Researcher: The target is Alpha-latrotoxin-Lt1a-like, from Hydra vulgaris: NKVDFAESIGKLDLIKLLIQLGKKGTEDVLKYLHSIGYRGTKSAITCAAINGHLEVVKYLHELGYRGKEWVITCAVINGHLEVVKYLHSIGYRGEEWTINYAAENGHLEVVKYLHSIGYRGEEWTINYAAENGHLEVLKYLRSIGYRVKEWTITCAAENGYECDKWIINDAKRKGKNAKQLLKVLIDLHSIGYKSTEKAIFYAKLAGYLEAFEYLR

The starting design is a 70-residue minibinder: NEEEERASSVMKMGHLEVDIALEIGNDEMLDAAYAKMRRRLGMTDDELDARFDDLEDEYPDEFEEWLASR

Where does it sit?

Modeller: Its first helix lies along an aromatic surface formed by target Trp70, Trp97, Tyr101, Trp124, Tyr128 and Trp151, while its second meets target Glu104 and Glu131. All structures and binding outcomes here are computed, not measured.

Researcher: Binder Ile20, in the first helix, rests against target Trp70 and Cys74. Should Ile20Trp be considered a gain-of-binding variant?

Modeller: No, the predicted loss is large, and no reliable pose emerges. The indole is probably too bulky for this spot.

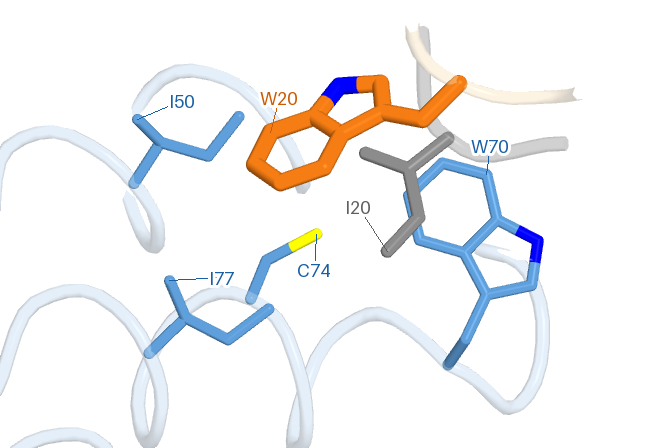
Ile20Trp, with the old side chain gray, the new one orange, and target Ile50, Trp70, Cys74 and Ile77 blue. Only one of the repeated predictions is pictured each time, with dashes for its possible hydrogen bonds; a bond that most other predictions lack is treated as absent in the text.

Researcher: In that helix, Glu2 pairs with target Lys149, Glu17 touches target Tyr101, and Glu23 target Trp70. True or false: Glu2Pro/Glu17Tyr/Glu23Asp would favor binding.

Modeller: False; it is expected to disfavor binding. Tyr17 hydrogen-bonds to target Glu104 and Asn105, and Asp23 keeps its contact, but Pro2 loses the salt bridge and packing on target Trp97 thins. Those losses may outweigh the gains.

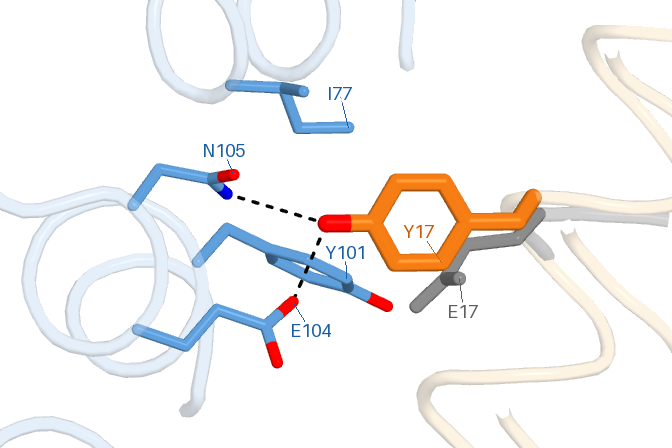
Glu17Tyr beside target Ile77, Tyr101, Glu104 and Asn105.

Researcher: Binder Ser9 hydrogen-bonds to target Glu122, Trp124 and Tyr128; Glu23 meets target Trp70, and second-helix Lys36 pairs with target Glu104. After Ser9Tyr/Glu23Leu/Lys36Phe, does it bind more or less avidly?

Modeller: Far less avidly, by prediction, with no dependable pose. Crowding at position 9 or a lost salt bridge could be responsible.

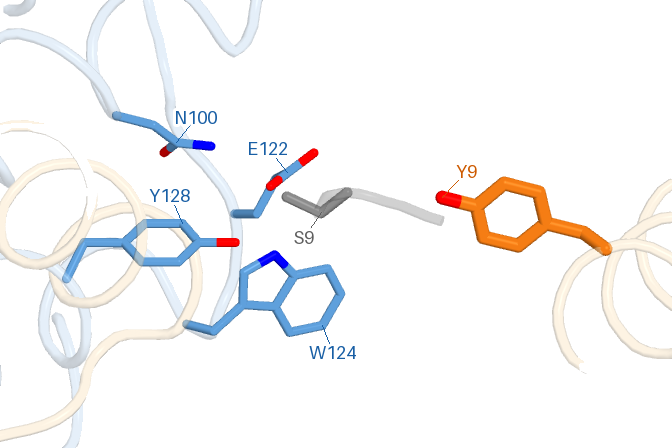
Ser9Tyr, laid onto the earlier pose, near target Glu122, Trp124 and Tyr128.

Researcher: Midway along the first helix, Met13 nestles among target Trp97, Asn100, Tyr101 and Tyr128. Does Met13Ile gain binding?

Modeller: No, modelled binding falls sharply, and the placement becomes uncertain. Branched isoleucine may not fit where flexible methionine does.

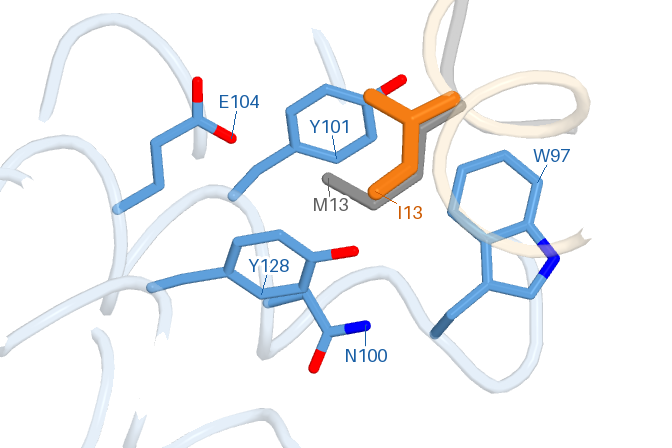
Met13Ile among target Trp97, Asn100, Tyr101 and Tyr128.

Researcher: Second-helix Arg40 forms salt bridges with target Glu104 and Glu131 and leans on target Tyr128. True or false: Arg40Tyr would favor binding.

Modeller: False; predicted binding weakens. The pose shifts, and Tyr40 holds only target Glu131, through packing and a hydrogen bond. This acidic patch likely prefers a positive charge.

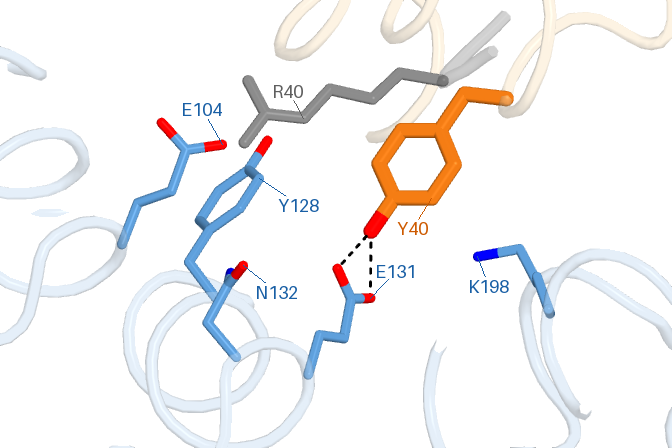
Arg40Tyr with target Glu104, Tyr128 and Glu131.

Researcher: Arg6Gln/Arg40Gly/Asp49Glu changes that arginine, plus first-helix Arg6, against target Trp124 and Trp151, and third-helix Asp49, paired with target Lys198. More avid or less?

Modeller: Less, the prediction suggests. In a shifted pose, Gln6 hydrogen-bonds to target Asn127 and Trp151, but Gly40 and Glu49 make no lasting contact. The missing salt bridges plausibly contribute.

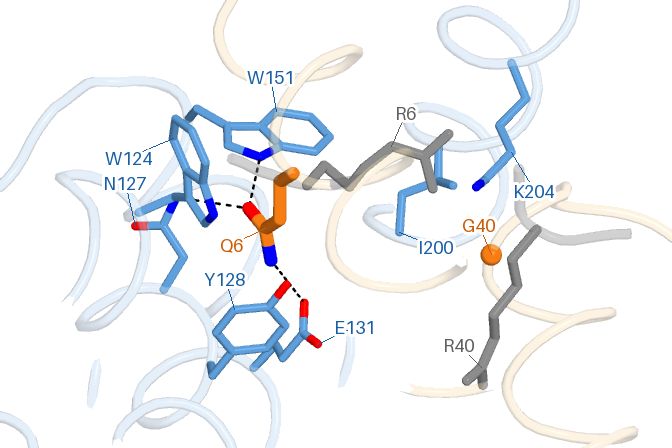
Arg6Gln/Arg40Gly, with the old binder laid onto the new pose, near target Trp124, Asn127, Glu131 and Trp151.

Researcher: Back at binder Met13, in its aromatic pocket, should Met13Trp count as a gain?

Modeller: No, it brings a large computed loss and no credible pose. Fit seems to matter here beyond hydrophobicity.

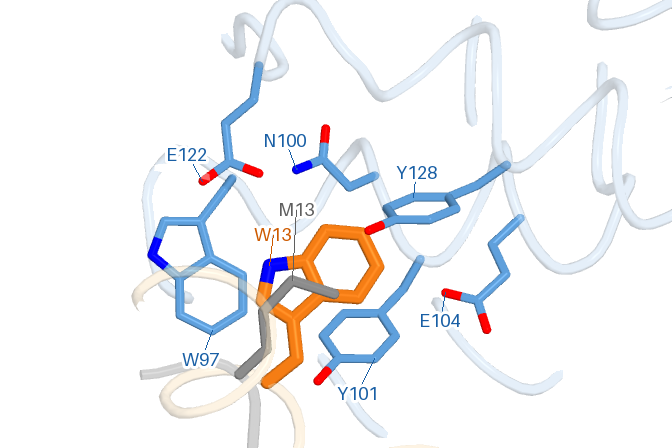
Met13Trp among target Trp97, Tyr101 and Tyr128.

Researcher: Binder Glu17 sits on target Tyr101 near like-charged Glu104, binder Glu23 meets target Trp70, and fourth-helix Glu65 grazes target Lys204. True or false: Glu17Leu/Glu23Phe/Glu65His would favor binding.

Modeller: False; predicted binding is about the same. Leu17 adds target Ile77, Phe23 adds target Ser43 and Lys68, and His65 is free. The pose shifts and binder Lys12 loses its salt bridge, perhaps cancelling the extra packing.

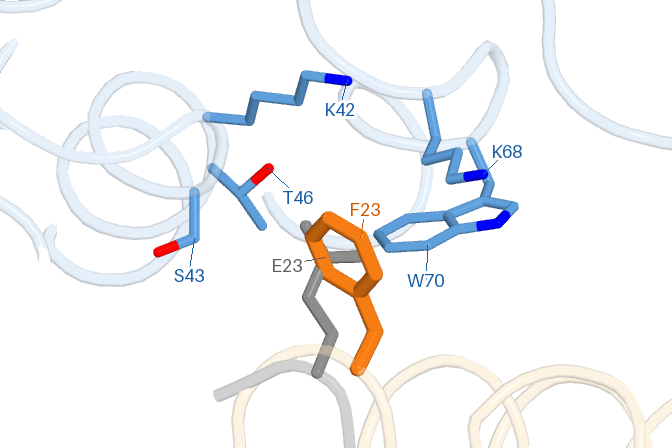
Glu23Phe beside target Ser43, Lys68 and Trp70.

Researcher: Binder Glu5 touches target Trp124, and fourth-helix Phe63 touches target Phe201. After Glu5Phe/Phe63Ile, is binding more or less avid?

Modeller: Apparently neither, as modelled. Phe5 only brushes that tryptophan and Ile63 has no steady partner, suggesting neither original contact contributes much.

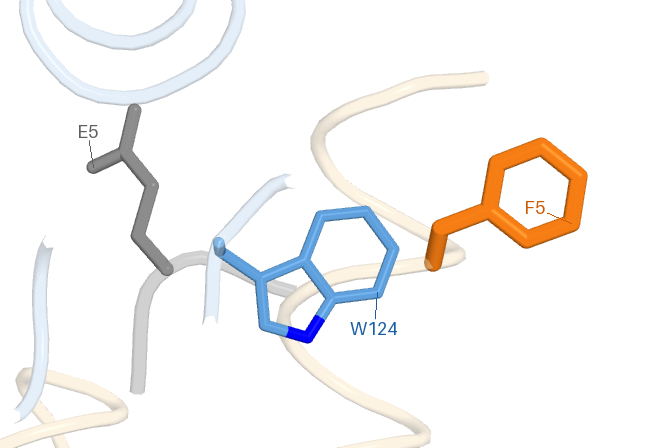
Glu5Phe by target Trp124, with the old binder laid onto the new pose.

Researcher: Binder Lys12 lies on target Trp97 and pairs with target Glu122; binder Met13 fills its pocket, and Ser69 is free. Is Lys12Leu/Met13Ile/Ser69Tyr a gain-of-binding variant?

Modeller: No, predicted binding drops steeply, without a trustworthy pose. Met13Ile does that alone, so it may suffice here.

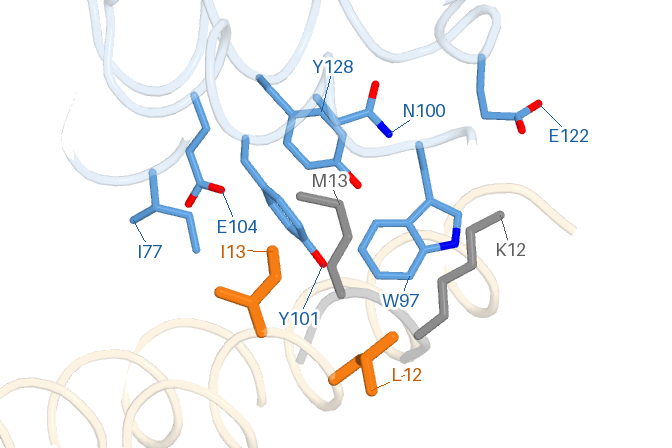
Lys12Leu/Met13Ile with target Trp97, Tyr101, Glu122 and Tyr128.

Researcher: Binder Arg6 lies against target Trp124 and Trp151. True or false: Arg6Tyr would favor binding.

Modeller: True, by prediction, and this becomes the best design so far. Tyr6 keeps both tryptophans and adds target Tyr128, although binder Ser9 loses contact with target Trp124. A flat ring probably suits this aromatic cluster.

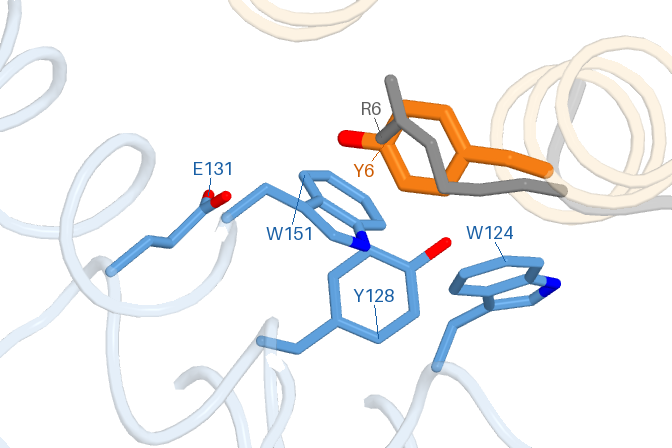
Arg6Tyr among target Trp124, Tyr128, Glu131 and Trp151.

Researcher: With Tyr6 carried forward, binder loop residue Met43 has no stable contact. Does Met43Val bind more or less avidly?

Modeller: Neither; computed binding looks unchanged. Val43 is equally disengaged, which likely explains it, and Met43 stays.

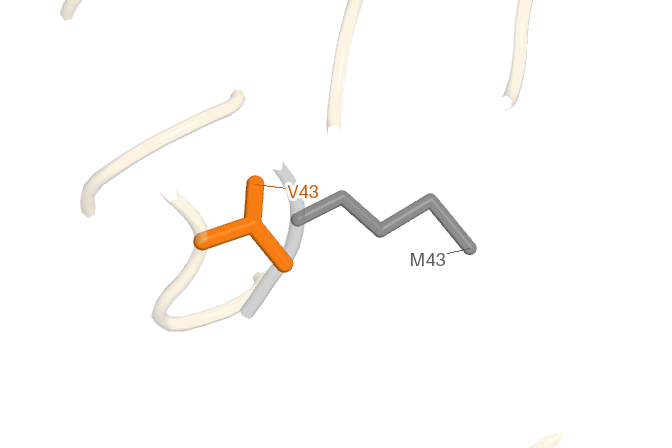
Met43Val, with no target residue close enough to draw.

Researcher: Met13Arg/Ile24Phe changes the pocket methionine and binder Ile24, which touches target Thr46 and has a backbone hydrogen bond with target Lys16. Is that a gain?

Modeller: No, a large loss is predicted, with no reliable placement. Burying a charge at position 13 may be costly, though Phe24 could contribute.

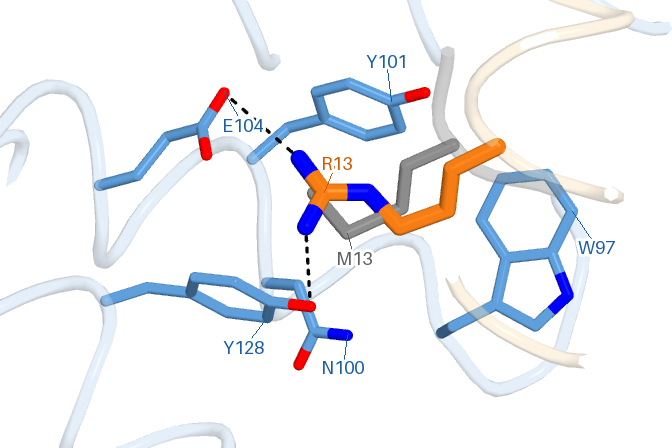
Met13Arg among target Trp97, Tyr101, Glu104 and Tyr128.

Researcher: First-helix Leu16 contacts target Trp70, Trp97 and Tyr101, while binder Leu55 and Trp66 now lack steady partners. True or false: Leu16Gln/Leu55Phe/Trp66Tyr would favor binding.

Modeller: True; predicted binding improves, and all three carry forward. Gln16 keeps target Trp97 and hydrogen-bonds to target Tyr101, and the pose shifts, bringing binder Glu23 against target Ser43 and Thr46. These polar contacts may help. Phe55 and Tyr66 stay free but could act indirectly.

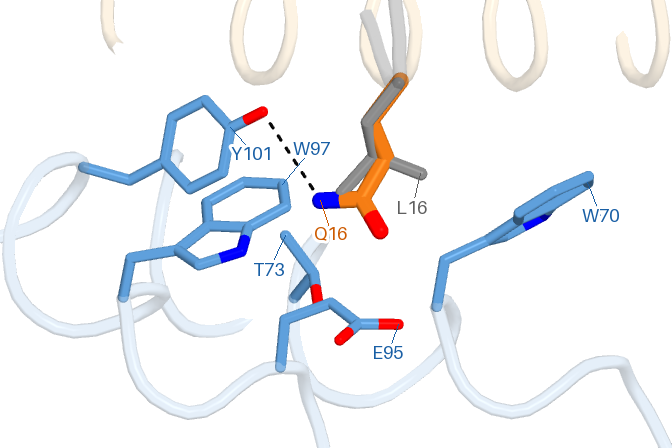
Leu16Gln beside target Trp70, Trp97 and Tyr101.

Researcher: Binder Ser9 hydrogen-bonds to target Glu122 and Tyr128, second-helix Ala32 is free, and terminal Arg70 skims target Glu95 and Trp97. After Ser9Leu/Ala32Phe/Arg70Met, more avid or less?

Modeller: Less, as modelled. In a shifted pose, Leu9 meets target Trp97, Trp124 and Tyr128, Phe32 reaches target Trp166, and Met70 is free. That packing probably cannot repay losing serine's hydrogen bonds and binder Lys12's salt bridge.

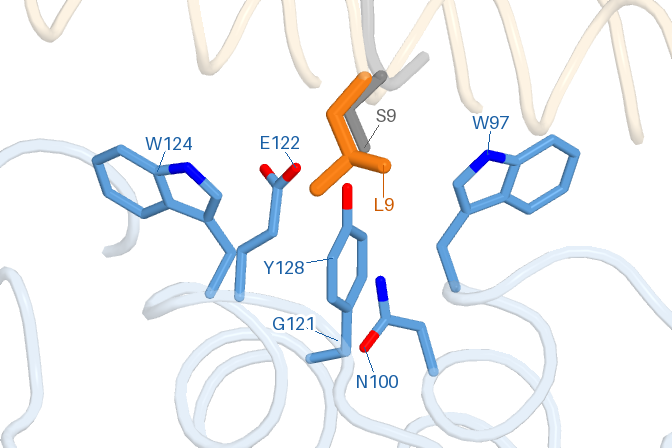
Ser9Leu among target Trp97, Glu122, Trp124 and Tyr128.

Researcher: Binder Lys12 engages target Trp97 and Glu122, while fourth-helix Leu67 has no lasting contact. Should Lys12Arg/Leu67Arg be considered a gain?

Modeller: Yes, a predicted gain, and both are kept. Arg12 holds the same partners and Arg67 has none, but the pose shifts: binder Glu58 pairs with target Lys68, and both it and binder Tyr59 meet target Trp70. That may explain the gain, though neither mutation is isolated.

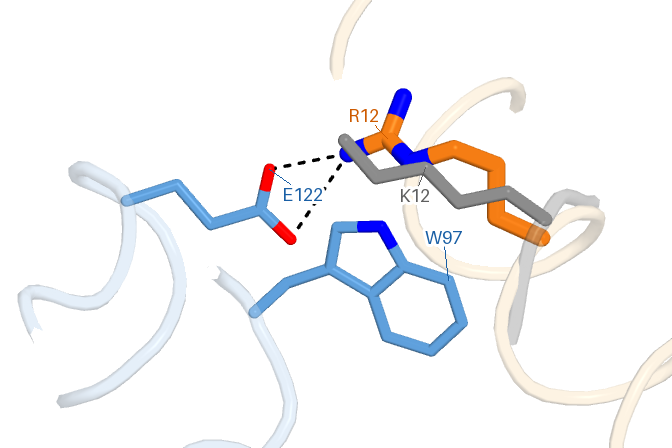
Lys12Arg with target Trp97 and Glu122.

Researcher: Binder Glu3 touches target Trp151, Tyr6 sits in its aromatic cluster and now hydrogen-bonds to target Glu131, and Ile24 meets target Lys16, Thr46, Cys47 and Ile50. True or false: Glu3Phe/Tyr6Trp/Ile24Tyr would favor binding.

Modeller: False; it is expected to disfavor binding strongly. Phe3 and Tyr24 keep their partners, while Trp6 trades target Glu131 and Trp151 for Asn127 and Cys155, and binder Glu2 loses its salt bridge. The contacts only partly explain so large a drop.

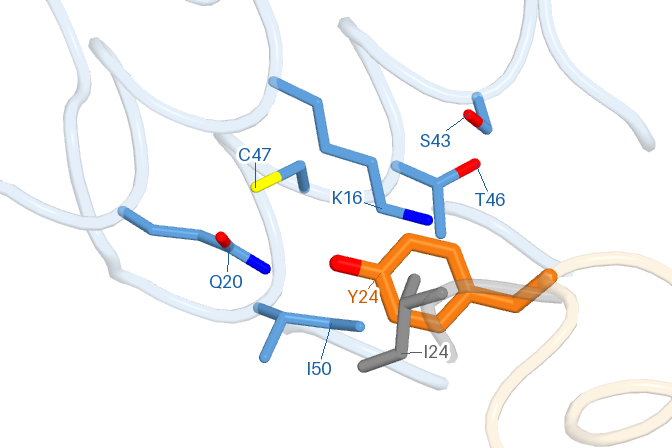
Ile24Tyr beside target Lys16, Thr46, Cys47 and Ile50.

Researcher: Which design is best overall?

Modeller: The one carrying Arg6Tyr/Lys12Arg/Leu16Gln/Leu55Phe/Trp66Tyr/Leu67Arg, with a confidently modelled interface and far better predicted binding than the start: NEEEEYASSVMRMGHQEVDIALEIGNDEMLDAAYAKMRRRLGMTDDELDARFDDFEDEYPDEFEEYRASR

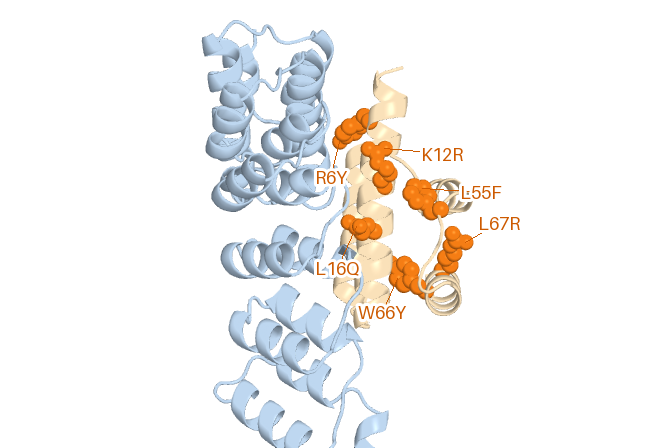
The final complex, with the target pale blue, the binder pale orange and the mutated side chains as orange spheres.

Researcher: What does this target want from a binder?

Modeller: The predictions favor a helix fitted closely to its aromatic surface. On the binder, that means tyrosine at 6, the only gain isolated to one mutation, flexible methionine at 13 and compact isoleucine at 20. They also favor polar partners: arginine at 40 for the acidic patch and, on evidence from combined mutations, small, hydrogen-bonding serine at 9, arginine at 12 and glutamine at 16. They disfavor branching, rings or charge at 13, tryptophan at 20, and variants that give up hydrogen bonds and salt bridges for bulk at 9.